Our target is a host attachment protein from Bacteroidota, or possibly one domain of it. The site we begin with is the exposed edge of a beta sheet and the helices flanking it.

Here is the target: MTTTKKLGIWMDHSSAYLIEYPIGPIEEIVTSKFTHEEKEQSLSKSEHLMHNKEQHEQAAFYKQLGDAIKNYEEVLLCGPTDAKQELYNLLREDHLFKNIKIDVEPADKLTDNQLHAFVRAHFSK

And here is the starting design, a 73-residue minibinder: SNLTLRFRRQENGNLMLIIYDARGRPLLIVNRVAAITERQLRDIYRMLLRQYGGDERRARRALEIIAEERRRA

In silico complex, binder last:
Amino acid sequence: MTTTKKLGIWMDHSSAYLIEYPIGPIEEIVTSKFTHEEKEQSLSKSEHLMHNKEQHEQAAFYKQLGDAIKNYEEVLLCGPTDAKQELYNLLREDHLFKNIKIDVEPADKLTDNQLHAFVRAHFSK
Amino acid sequence: SNLTLRFRRQENGNLMLIIYDARGRPLLIVNRVAAITERQLRDIYRMLLRQYGGDERRARRALEIIAEERRRA
């Protein structure tokens, strides 16, 4: 497998599950003997003020996804609603993303295991 | 174990959730915590359980934090 990092995103208008391919160390059963449970939570505050509450809510969601996508060379967007297409259209207008290969596929409800298999099958052909 | 749960308050008062893995990469983004359904909580639990290697105690603890913030939101 190449060193190129690839990302699968299953999303609708309210949430997005992000799955990196190839899969990280936990999938290799490294059996970490140490976990730090006090690090499982942090509360964050809004770091900026926005001018329009409704636009800010959806725009912030898509901006957060765009920030994650910038780190990858290939991306699959999937999900049951038009959210994946809305995000794709925004990213195609932004030159920062012009060299990132983004595929969009319909994907209705998937279990966690089905989602991981779907992403793996897409990127491994 | 080594997940980070970040709750980010939006200007409109809604609360966004971002879950990061140990390497700081996002695994889940939920635009509005108050709108999380019971089905979505079950889906989040399964993802948490995977990330904790099947450790139900840790996965439930993380889910309880999310559920508490959902009740507050």

Everything that follows, structures and outcomes alike, comes from computation, and nothing has been measured. At the start, the binder's third strand pairs with the sheet edge, its L27, I29 and N31 making backbone hydrogen bonds to target L18, A16 and S14. Binder I29 also rests against target L18, F61, Q64 and L65, while binder R50 forms a salt bridge with target D112. Each mutation is made in the binder, on the best version so far, which I'll call the working design.

Swap in P26V and M47F, and the binder ends up a stronger one, by prediction. In the loop before the third strand, valine keeps proline's contact with target L18 and adds A68. In the first helix, phenylalanine lies against target Y17, as methionine did. The binder also repositions, and its N31 gains a hydrogen bond to target Q58. Fuller nonpolar contact plausibly helps, though we can't divide the credit. Both mutations stay.

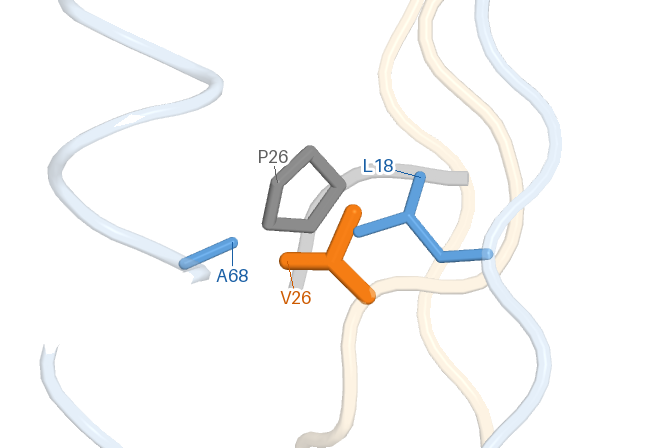
Here is P26V beside target L18 and A68, with the old side chain gray, the new one orange and the target's residues blue. Here and below, any dashes link polar atoms that lie close in one sampled model; some don't hold up in repeat predictions, and the text doesn't count them.

V30L with R58L is likely a setback. Leucine 30, in the third strand, sits more firmly on target S15, but position 58, in the second helix, gives up its light touch on target T31, S32 and F34. Binder F47 gains contacts, while binder I29 leaves target L18 and binder Q40 loses its hydrogen bond to target S14. The losses may outweigh the gains, and we keep neither mutation.

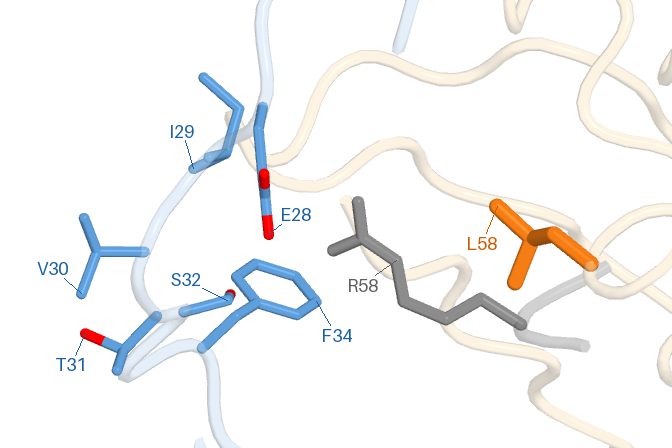
R58L is shown with target E28, I29, V30, T31, S32 and F34.

On the matter of D21N and R42E, predicted binding improves. Neither position, in the second strand and first helix respectively, holds on to the target before or after. Nearby, binder R23 gains a salt bridge with target E20, while binder I29 slips off target L18. Perhaps removing the charge at 21 frees that arginine, but the contacts don't settle it. Both mutations go forward.

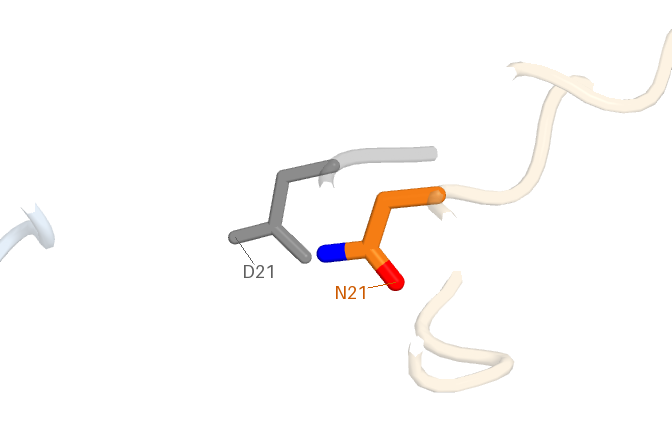
This is D21N, with no target residue near enough to draw.

Put R6E and R8K into the first strand, and the model gives us a stronger binder. R6 sat close to target K39, positive against positive, and the glutamate removes that pairing without forming a lasting contact of its own. Lysine 8 only grazes target Q64, as the arginine did. Relief of repulsion is a reasonable guess, although the mutations come together and the binder also moves. Both join the working design.

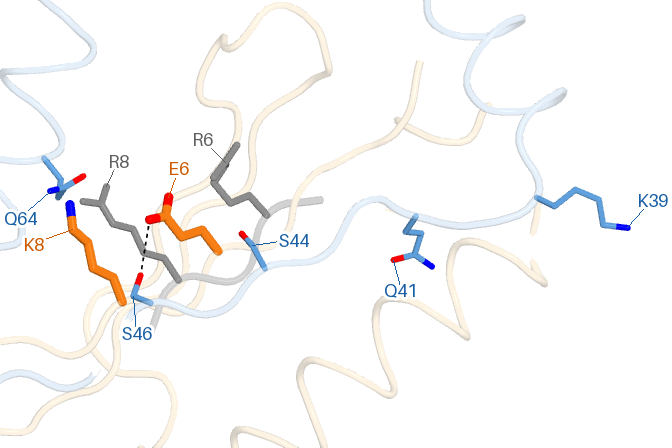
R6E and R8K appear with target K39, Q41, S44, S46 and Q64.

F7R is likely a wash. In the working design, this first-strand phenylalanine has no persistent partner on the target. With the binder repositioned, arginine hydrogen-bonds to target H36, forms a salt bridge with E38 and pairs its backbone with K39. That sounds attractive, but exposed polar groups must shed water to meet, which may cancel the benefit. We keep F7.

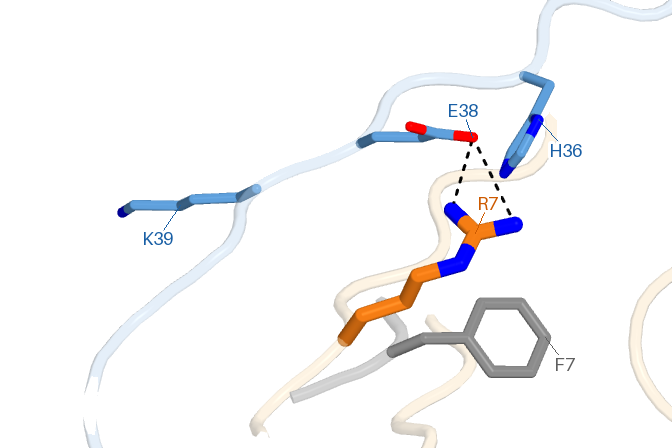
F7R is shown with target H36, E38 and K39.

As for R23F, predicted binding is essentially unaffected. This loop arginine is only brushing target E20 here, and phenylalanine finds no partner as the binder shifts. The contact with E20 seems dispensable, but the replacement offers nothing, so R23 remains.

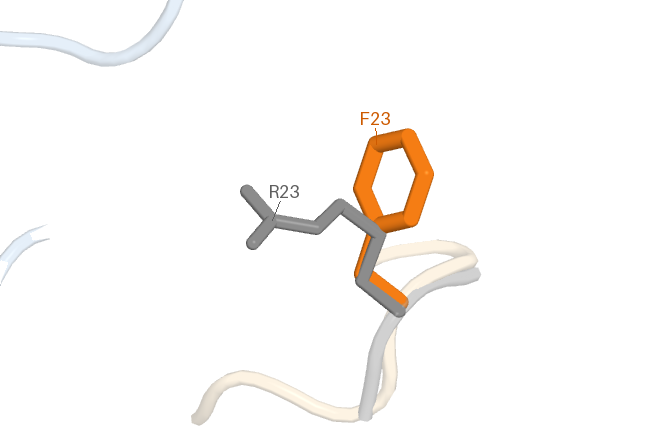
Here is R23F, with no target residue within drawing range.

Swap in S1K and E69D, and the binder is expected to end up weaker. At the N-terminus, lysine just reaches target E27 and E28, where serine had no regular contact. Position 69, in the second helix, stays clear of the target with either acid. The contacts don't explain the loss, though aspartate is generally less comfortable in a helix than glutamate. We drop both.

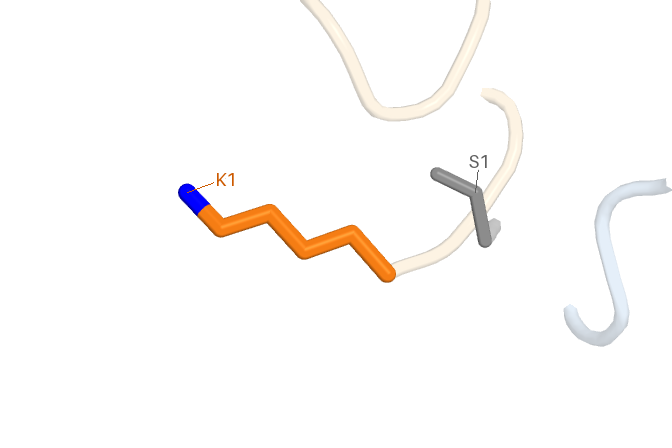
This view shows S1K, without any target residue close enough to include.

L5A with L27Y is likely to make little difference. Position 5, in the first strand, is out of contact either way. Tyrosine 27 preserves the backbone bond to target L18 and lays its ring against target Y17, I19 and E27. But the binder moves, and amid some other gains, its F47 leaves target Y17, its Q40 leaves target S14 and its D43 loses a salt bridge to target K109. It looks like an even trade, and the working design stands.

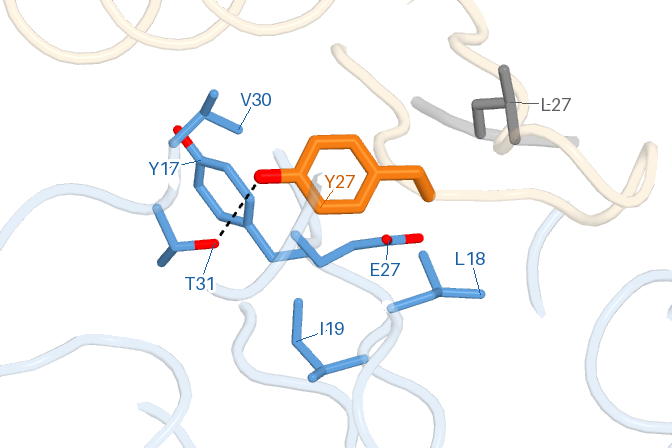
L27Y sits among target Y17, L18, I19, E27, V30 and T31.

On the matter of E11D and A62S, computed binding is about the same. Aspartate 11, in a loop, skims target L49, which the glutamate didn't, and position 62, in the second helix, has no firm contact before or after. A salt bridge from binder R32 to target E57 disappears at no evident cost. Neither mutation is kept.

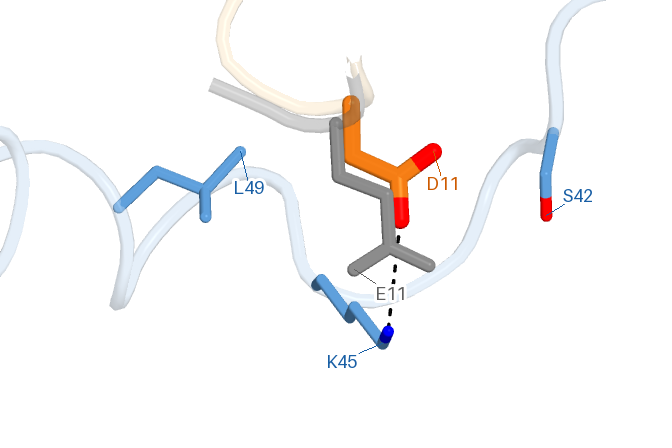
E11D is shown with target S42, K45 and L49.

Bring in Q10N and N31D, and the binder ends up far weaker in the prediction. There is no longer a trustworthy bound arrangement, so we can read only the old contacts. Q10, in the first strand, merely grazed target A60. N31 bonded to the backbones of target S14 and E57 and lay against F61. Aspartate cannot donate a side-chain hydrogen bond as asparagine can, and it would bring a negative charge near target E57. That makes N31D my suspect, though it isn't tested alone. Both are discarded.

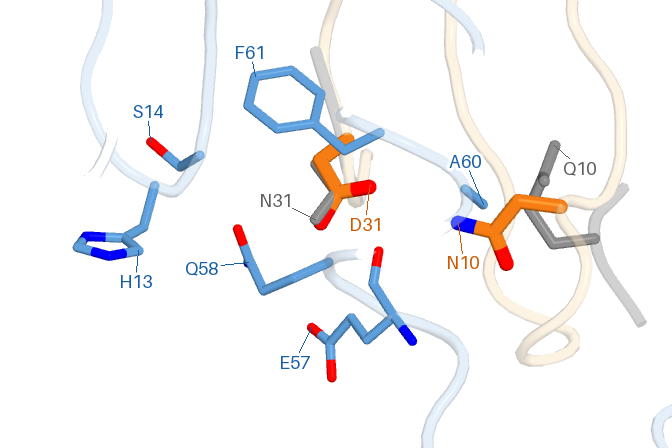
N31D and Q10N are overlaid on the earlier complex, with target H13, S14, E57, Q58, A60 and F61.

E69M is likely an improvement. The glutamate in the second helix had no dependable contact, whereas methionine settles against target F34. A flexible, nonpolar side chain suits an aromatic ring, and it probably covers surface that neither glutamate nor aspartate could. With only one mutation, the credit is clear, and we carry it forward.

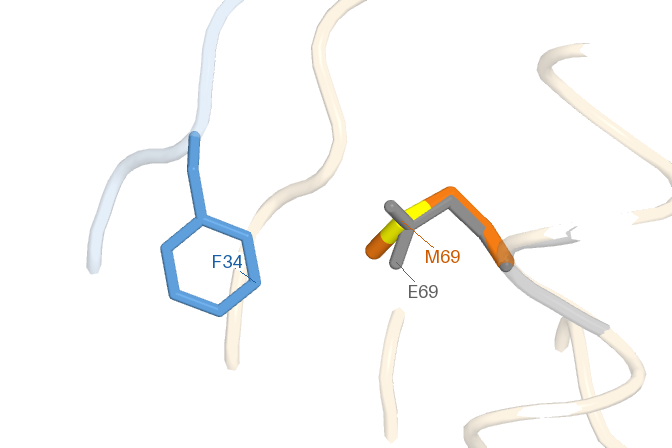
E69M is shown next to target F34.

With L3I and I65L, predicted binding suffers. In the working design as it now stands, the first strand runs along another target strand: binder L3 touches target E27 and makes backbone bonds with target I29 and T31. Binder I65, in the second helix, rests on target V30. After the swaps, all of these contacts go, the binder shifts, and its S1, N2 and T4 lose contacts too. Side-chain shape apparently matters here, though either mutation could be responsible. We keep neither.

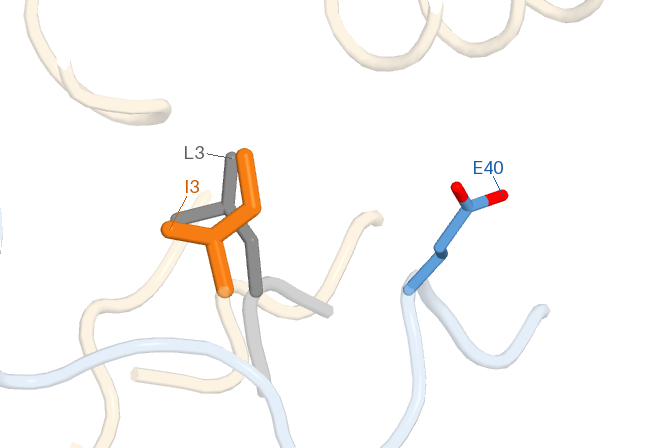
L3I appears with target E40.

Swap in N2S, and the modelled complex holds just about as well as the working design. Serine, in the first strand, keeps asparagine's contact with target I29 and adds a hydrogen bond involving the backbone to target E27. Either small polar residue seems to serve, and N2 stays.

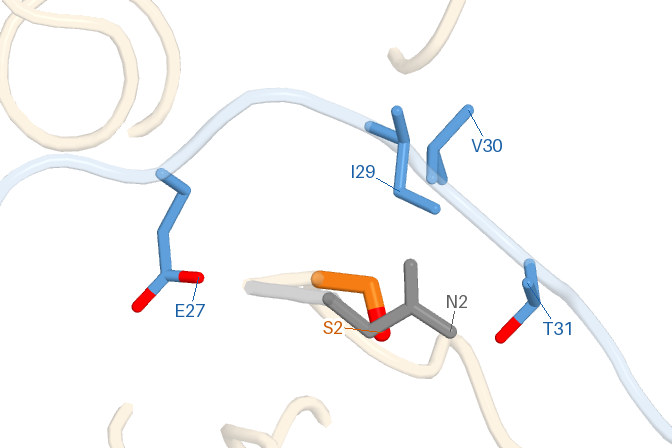
N2S is shown with target E27, I29, V30 and T31.

R25I with I29E is likely a major setback. No reliable complex emerges. In its loop, binder R25 had a salt bridge with target E20, though it also sat near the positive K5. Binder I29 paired with the backbone of target A16 and nestled against F61, Q64 and L65. Burying a carboxylate in that largely nonpolar patch should be costly, but the lost salt bridge may contribute too. Both mutations are left behind.

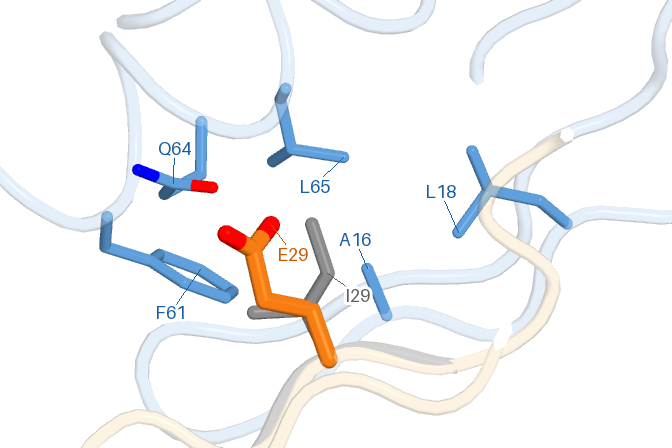
I29E is overlaid on the earlier complex, with target A16, L18, F61, Q64 and L65.

On the matter of I65E, computed binding suffers. The contact with target V30 vanishes, and the first strand loosens as well: binder S1 and L3 let go of target E27, and L3 loses its backbone bond to target I29. Leucine at 65 also missed V30, in its paired variant, so I infer that isoleucine's shape, along with its nonpolar character, helps hold this region in place. I65 stays.

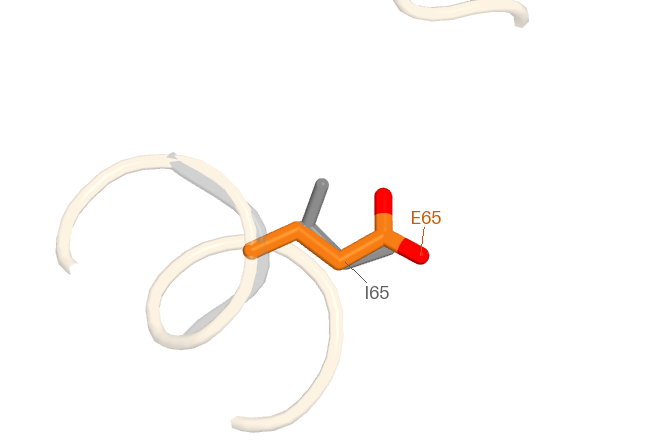
Here is I65E, with no target residue near enough to be shown.

Swap in L27V, and we get a binder predicted to be weaker. The third strand's backbone bond to target L18 survives, but the binder moves. Its M16 gains target F61, while its S1, N2 and L3 lose contacts with target E27 and I29. Since tyrosine was tolerated here alongside L5A, valine may be too short to support the same seating, although the local contacts don't show why. We keep L27.

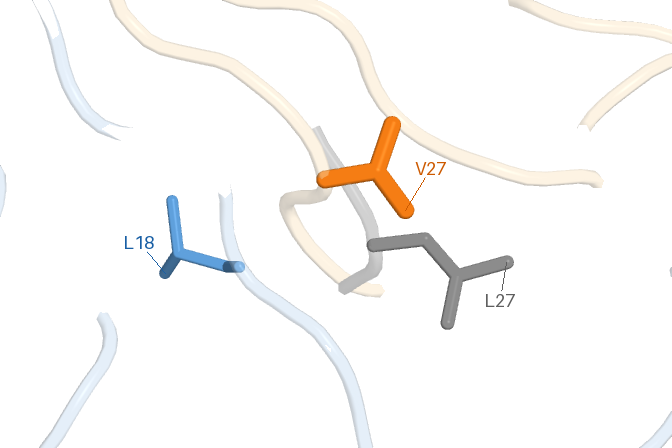
L27V is shown beside target L18.

The best design overall is therefore the one we reached with E69M. It carries R6E, R8K, D21N, P26V, R42E, M47F and E69M, and it is predicted to bind far better than the start, with a confidently modelled interface.

Its sequence is: SNLTLEFKRQENGNLMLIIYNARGRVLLIVNRVAAITERQLEDIYRFLLRQYGGDERRARRALEIIAEMRRRA

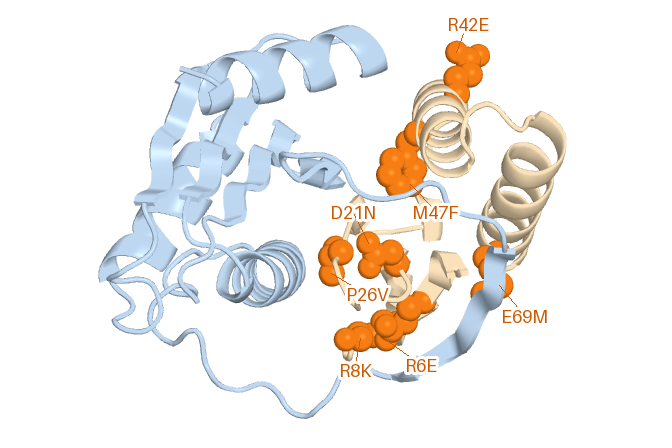
The whole final complex has the target in pale blue, the binder in pale orange and the side chains that differ from the start as orange spheres.

So what does this target want? The predictions favor backbone pairing along two stretches: binder L27, I29 and N31 against target L18, A16 and S14, and the binder's N-terminal strand along target E28 to E37. Beside those pairings, they favor nonpolar side chains that fit: isoleucine at 29 against target F61 and L65, isoleucine at 65 on target V30, methionine at 69 on target F34, and leucine at 3 and 27. Valine at 26, by target L18 and A68, and phenylalanine at 47, on target Y17, are supported as a pair. Among polar residues, the favored design retains asparagine at 31 and the salt bridges from binder R25, D43 and R50 to target E20, K109 and D112.

The predictions argue against an acid at 65 and valine at 27 and, on the evidence of paired mutations, against acids at 29 or 31 and a positive charge at 6. They also caution against adding contacts for their own sake, since several variants make new ones and gain nothing in expected binding.